Shaping a minibinder for an Rrf2 family regulator

A phenylalanine sits in a loop on the target, an Rrf2 family transcriptional regulator from Chloroflexota. The helices around it offer a mix of small nonpolar side chains, polar groups and charges.

The target sequence: MHVPIKVDYAVRALVDISMNSPTGGFVRAADTAERTSIPKAYLAQVLHSLRKAGFVTSTRGPNGGHALALEASSIKLSQIMALLDTSDSLVQCLGDSQSCCQLPSCAQRYVWQNVEQAVYGVLDAVSIADLSRQTLSIRPDAAATYSARKVATG

The starting binder, 64 residues long: SRPKRILLRAILRAGRRVGESEREARRIYRKLRKRSETVIKFPIRYYRRVEAKSFFEFVRPLAQ

Here is the predicted structure of the unmutated complex.
């Protein structure tokens, strides 16, 4: 099993935004890209997906950037995996009587569903807030120079 | 559409498992169905892989 690179990058980006904007201020994409070593083109694509799904909000302009749209504690790794790991599910036919693998001969499908659920169970127990705290525990100065500057708009 | 129908069924089923009314489950669906296709398809992938409680707790705030 592997973590898709887009999921890895999304988690890095979300942790970076969480750590560098604890008061809800906006973080510039260029700054995130530099700190996380994510290529700018990939980061733009990742942030676009996160914005569309409701994990990130964005503001344009010279003081613009990105912020978490949800509490960091409510953003689970399982949700990010589900968003960005678009591999087809063996269960994609649920509720569709014509292409369903719900026949008795599909017994092994149950095993793979249980495996997927076990993996997601682990990921569902870990939030962006958890990863941010663990990062600060390893590197206490990671956010020491953080500027709490918000976009000054009315 | 077919993804929208699957999403509705997922919300209704998860709602029943957590004791939520069908009316509230349908309200959540109506809010979500108007959003982008990404917002429709990815909750379906999540639903299939997590406990009903986790799924419903995820979709409820998205409908606010």

Every structure here is a prediction, and every verdict on binding is computed from those structures rather than measured. The starting binder meets the target mainly through its third and fourth helices. Each round alters the working design, meaning the best so far, and is judged against it.

Round 1. Binder Arg48, in helix 3, rests against the target's Val91 and Leu94. What does Arg48→Asn do? Prediction: the modelled interface deteriorates, and Arg48 stays. The variant cannot be placed reliably on the target, so its contacts are unknown. Asparagine may be too short to reach the nonpolar patch that arginine's long stem covers.

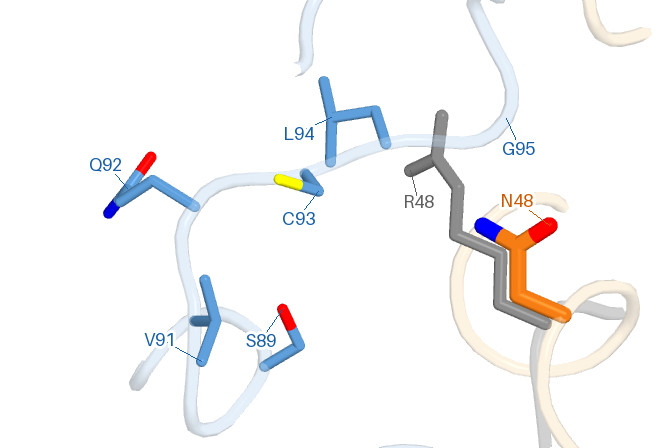
Arg48→Asn near target Val91 and Leu94, with the old side chain in gray, the new one in orange and target residues in blue. Only one of the repeated predictions is pictured each time, with dashes for its possible hydrogen bonds; the text counts only contacts that most of the models share.

Round 2. In helix 4, binder Leu62 only grazes target Ala53. Does Leu62→Ala matter? Prediction: the modelled interface holds about level, and the change is not kept. Alanine makes no lasting contact, while binder Phe42 picks up target Gln79 and binder Phe58 loses target Phe55. The leucine seems to contribute little at this stage.

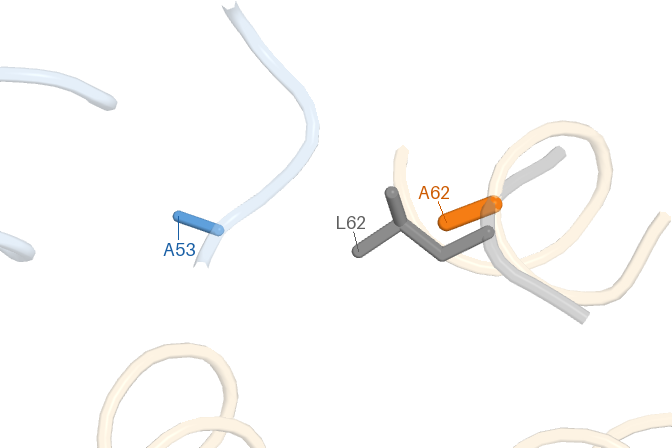
Leu62→Ala beside target Ala53.

Round 3. What about Phe58→Leu, replacing a helix 4 ring that lies against target Phe55 and Gln79? Prediction: the change is expected to help, and it enters the working design. Leu58 keeps only the Gln79 contact, and binder Leu62 now settles against target Gly54. A smaller side chain may let this version of the helix seat differently.

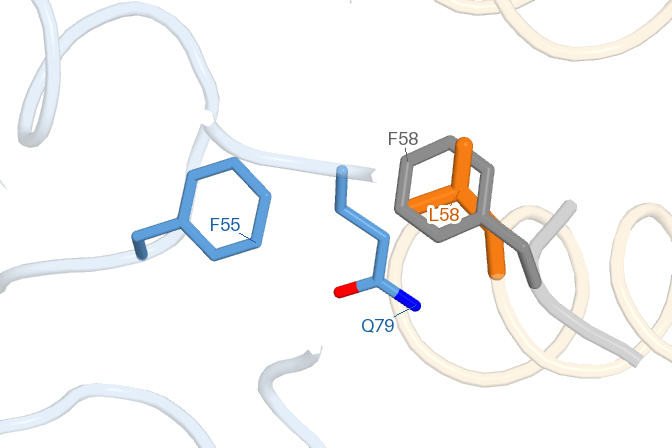
Phe58→Leu with target Phe55 and Gln79.

Round 4. In helix 3, binder Phe42 nestles among target Ala53, Phe55, Ala82 and Leu83. Binder Arg45 hydrogen-bonds to the target backbone at Ala82 and Leu83 and touches Thr86. How do Phe42→Tyr and Arg45→Leu fare together? Prediction: the modelled interface deteriorates sharply, and both are dropped. No dependable arrangement emerges. Tyrosine brings a hydroxyl to a nonpolar patch and leucine's side chain cannot donate hydrogen bonds, so either could be responsible.

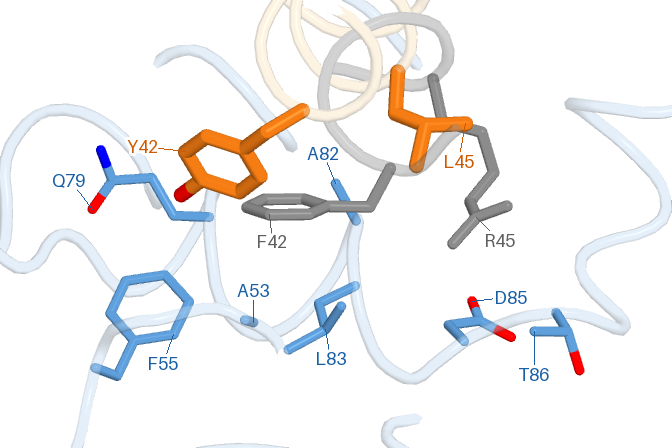
Phe42→Tyr and Arg45→Leu among target Ala53, Phe55, Ala82, Leu83 and Thr86.

Round 5. Binder Pro61, in helix 4, just brushes target Leu70. What follows from Pro61→Ala? Prediction: it is expected to hurt a great deal, and the working design keeps proline. The binder's placement becomes uncertain. So faint a contact does not explain the loss, though proline may shape the helix end in a way that suits binder Leu58.

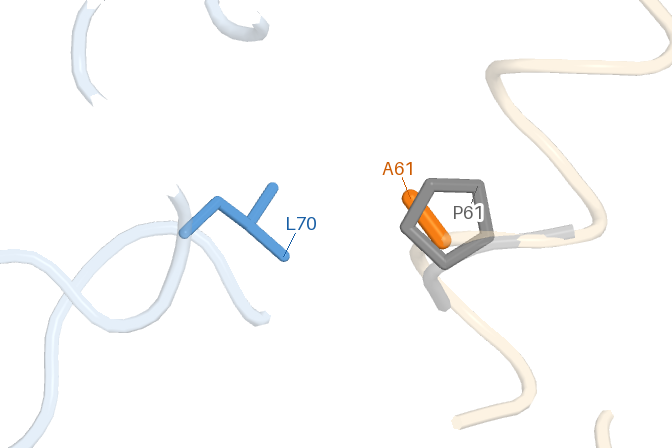
Pro61→Ala near target Leu70, with the variant laid onto the earlier design's pose.

Round 6. Binder Arg49, in helix 3, forms a salt bridge with target Glu116 and leans on Tyr120, while binder Leu62 touches target Gly54. What happens with Arg49→Ile and Leu62→Phe? Prediction: a large deterioration of the modelled interface, so neither is kept. The variant finds no clear position. Isoleucine cannot pair with a charge, and phenylalanine may crowd the target loop, but their effects cannot be separated here.

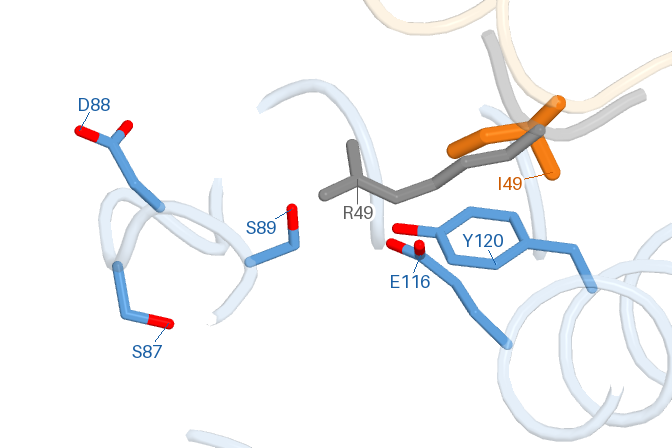
Arg49→Ile near target Glu116 and Tyr120.

Round 7. From helix 3, binder Tyr46 lies across target Ser78, Gln79, Ala82 and Tyr120 and hydrogen-bonds to Asp124. How does Tyr46→Pro fare? Prediction: it is expected to hurt badly and is discarded. There is no trustworthy complex to inspect. Proline removes both ring and hydroxyl, and it probably also distorts the helix, since it lacks a backbone amide hydrogen.

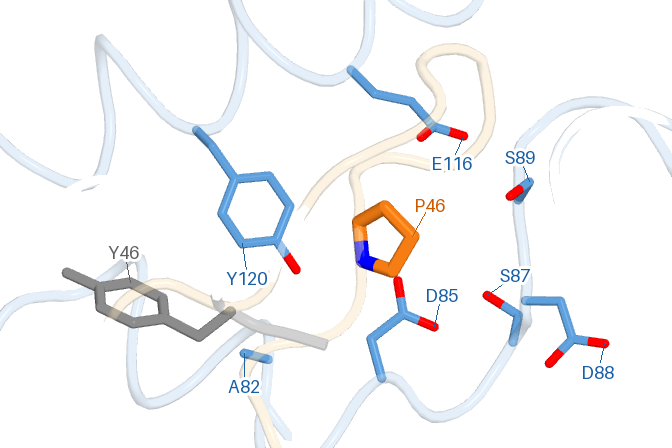
Tyr46→Pro, overlaid on the earlier design's pose, near target Ala82, Glu116 and Tyr120.

Round 8. Binder Arg45 holds the target backbone at Ala82 and Leu83, and its neighbour Tyr46 reaches target Asp124. What do Arg45→Ser and Tyr46→Ser do? Prediction: the modelled interface deteriorates severely, and the working design stands. The docking is again uncertain. Serine can hydrogen-bond but is probably too short to replace these side chains, although the pair does not show which loss matters more.

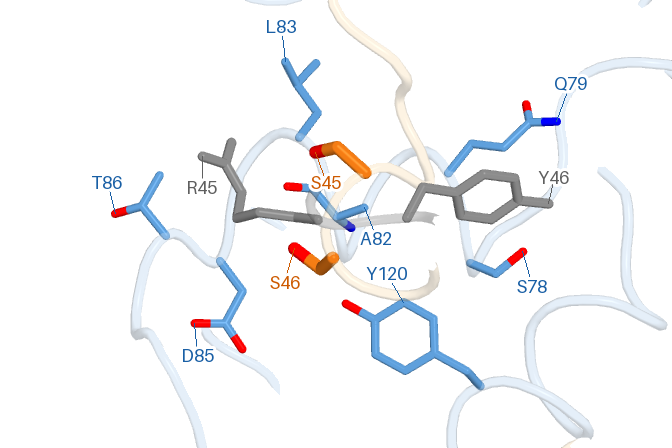
Arg45→Ser and Tyr46→Ser, overlaid on the earlier design's pose, with target Gln79, Ala82, Leu83 and Tyr120.

Round 9. Binder Leu58 touches target Gln79, and binder Pro61 skims target Leu70. What if Leu58→Phe comes with Pro61→Ala? Prediction: the modelled interface improves greatly, and both are carried forward. Phe58 regains target Phe55 alongside Gln79, while Ala61 still hardly meets Leu70. Elsewhere, binder Thr38 reaches target Lys52, binder Tyr46 hydrogen-bonds to target Gln79, and binder Arg49 presses against target Glu116. Leucine is preferred at 58 with Pro61, and phenylalanine with Ala61, so the positions appear coupled, perhaps through how helix 4 sits.

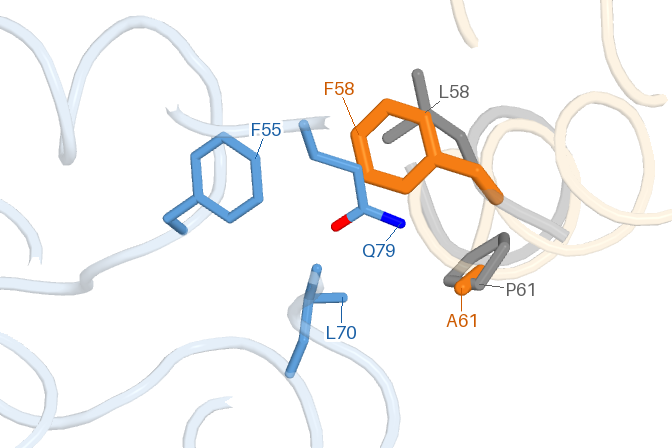
Leu58→Phe and Pro61→Ala with target Phe55, Leu70 and Gln79.

Round 10. With binder Phe58 back against target Phe55 and Gln79, what does Phe58→Tyr do? Prediction: the change is expected to hurt greatly, so phenylalanine remains. Tyrosine keeps both contacts and hydrogen-bonds to the backbone of target Ala53. Binder Phe42 trades target Ala53 for Gln79, and binder Leu62 meets target Leu70. Fitting the hydroxyl in and stripping its water may cost more than the new bond repays.

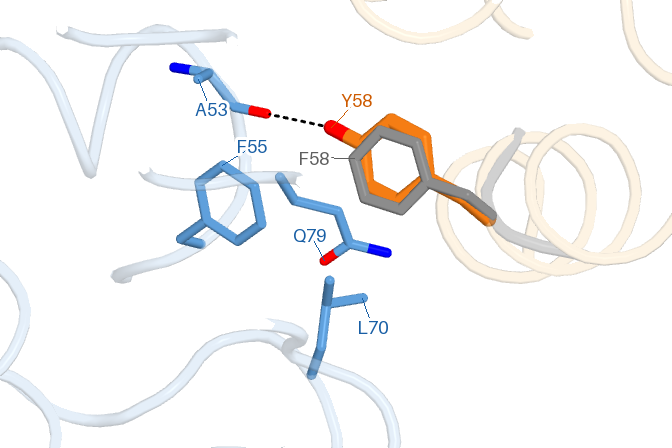
Phe58→Tyr among target Ala53, Phe55, Leu70 and Gln79.

Round 11. Binder Pro43, in helix 3, has no consistent contact with the target. Does Pro43→Leu make a difference? Prediction: the modelled interface improves, and Leu43 joins the working design. Leucine has no regular partner either. Binder Phe42 gains target Gln79 and binder Arg45 gains target Thr86, while binder Ser36 and Thr38 lose contacts around target Lys52 and Ala53. Removing proline plausibly steadies the helix that presents the main contact residues.

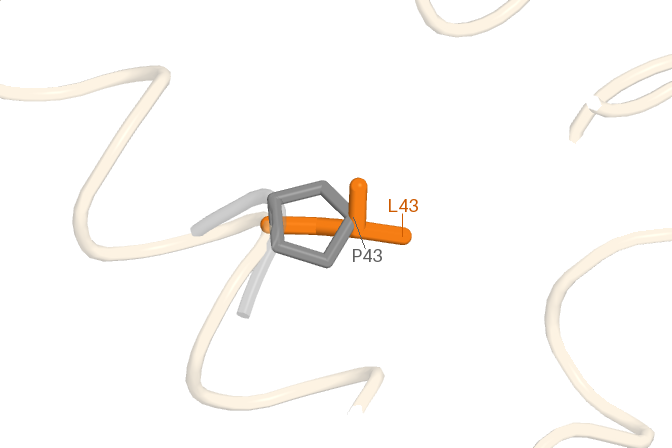
Pro43→Leu, with no target residue close enough to be drawn.

Round 12. Binder Ser36, in a loop, scarcely reaches target Lys52, and binder Leu62 rests on target Gly54. What comes of Ser36→Glu with Leu62→Phe? Prediction: the pair is expected to hurt severely and is set aside. Glu36 forms a salt bridge with Lys52, Phe62 moves onto target Ala53, and binder Arg35 and Arg49 gain hydrogen bonds to the target backbone. Binder Phe42, however, loses Ala53. The new ring may compete for that spot, but neither change is tested alone.

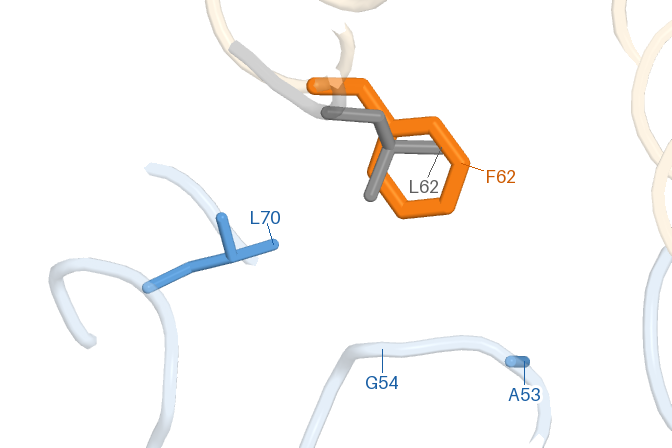
Leu62→Phe near target Ala53, Gly54 and Leu70.

Round 13. Binder Arg49 engages target Glu116 and Tyr120, and binder Phe58 meets target Phe55 and Gln79. How do Arg49→His and Phe58→Trp compare? Prediction: the modelled interface deteriorates steeply, and neither goes forward. No convincing binding mode appears. Histidine is shorter and mostly neutral, and tryptophan may be too bulky, so either or both could account for the loss.

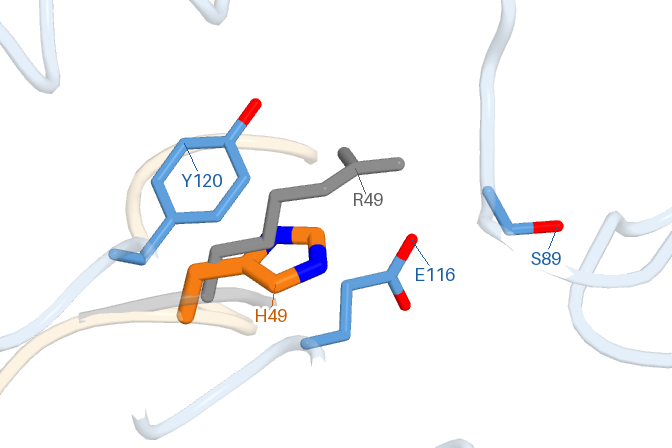
Arg49→His with target Ser89, Glu116 and Tyr120.

Round 14. Binder Phe42 now touches target Ala53, Phe55, Gln79, Ala82 and Leu83, with binder Leu62 on target Gly54. What about Phe42→Leu and Leu62→Ile? Prediction: together they are expected to hurt a lot, leaving the working design as it is. The complex is too uncertain to read. Leucine may underfill the ring's space, or isoleucine's branching near the backbone may suit helix 4 poorly.

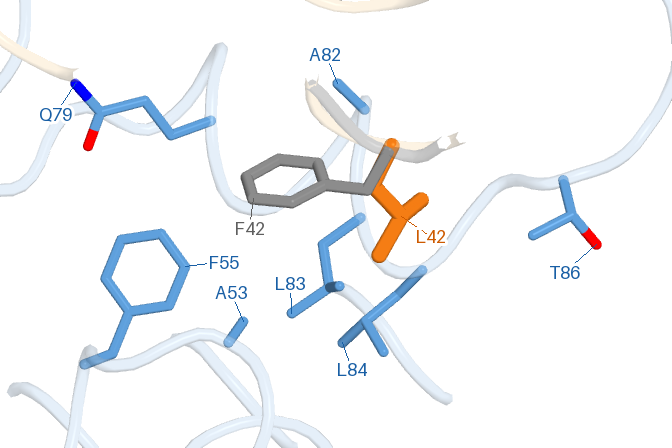
Phe42→Leu, overlaid on the earlier design's pose, among target Ala53, Phe55, Gln79, Ala82 and Leu83.

Round 15. Binder Ser54, in helix 4, hydrogen-bonds to target Asp124. What is the effect of Ser54→Asn? Prediction: the modelled interface deteriorates, so serine stays. Asparagine keeps a hydrogen bond to Asp124 and also presses against it. The contacts do not explain the decline, although the larger amide may be a tight fit.

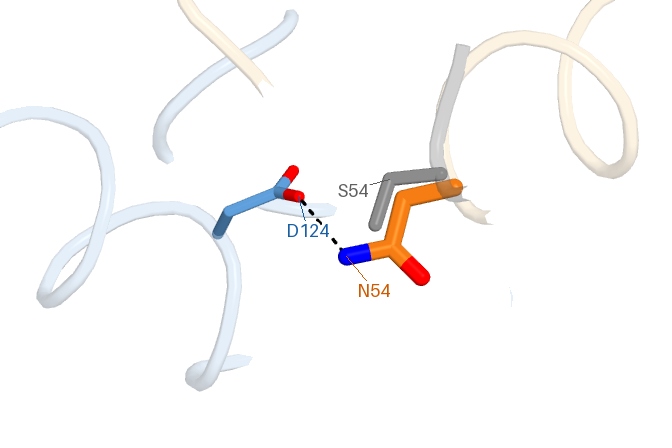
Ser54→Asn beside target Asp124.

Round 16. Binder Ala61 makes only glancing contact with target Leu70. What does Ala61→Pro do? Prediction: it is expected to hurt greatly, and alanine is retained. Proline makes no persistent target contact. With Phe58 present, alanine probably supports a more suitable helix shape, consistent with the coupling in round 9.

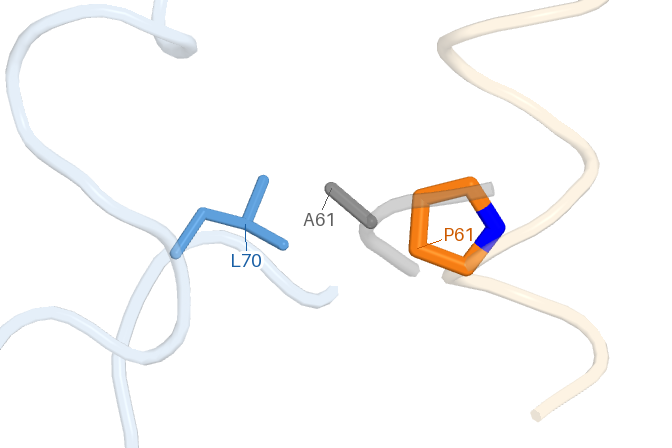
Ala61→Pro near target Leu70.

The best design overall comes from round 11. It differs from the start only by Pro43→Leu and Pro61→Ala, yet its interface is predicted with confidence and is computed to be far better.

Its sequence: SRPKRILLRAILRAGRRVGESEREARRIYRKLRKRSETVIKFLIRYYRRVEAKSFFEFVRALAQ

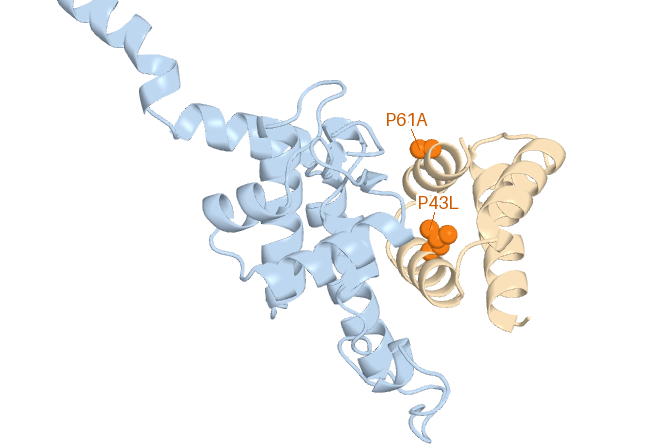
The whole final complex, with the target in pale blue, the binder in pale orange and side chains that differ from the start as orange spheres.

What does this target want from a binder? The predictions favor phenylalanines at binder positions 42 and 58, both against target Phe55 and Gln79, with the first also covering Ala53, Ala82 and Leu83. They favor keeping an arginine at 45 to bond with the target backbone, a tyrosine at 46 to bond with target Gln79 and Asp124, and an arginine at 49 for target Glu116 and Tyr120. The evidence for 42, 45 and 49 is less direct, since they change only in pairs. A small serine at 54 suits target Asp124, and arginine is preferred to asparagine at 48. The binder's nonpolar Val39, Val50 and Leu62 complete the contact surface.

Behind those contacts, the predictions favor helix-friendly residues over proline at 43 and 61, though alanine at 61 is expected to help with Phe58 and to hurt with Leu58. They argue against putting proline at 46, adding a hydroxyl to the ring at 58 and shortening the long side chains of helix 3. They also caution against trusting a new hydrogen bond or salt bridge that comes with disturbed packing around binder Phe42.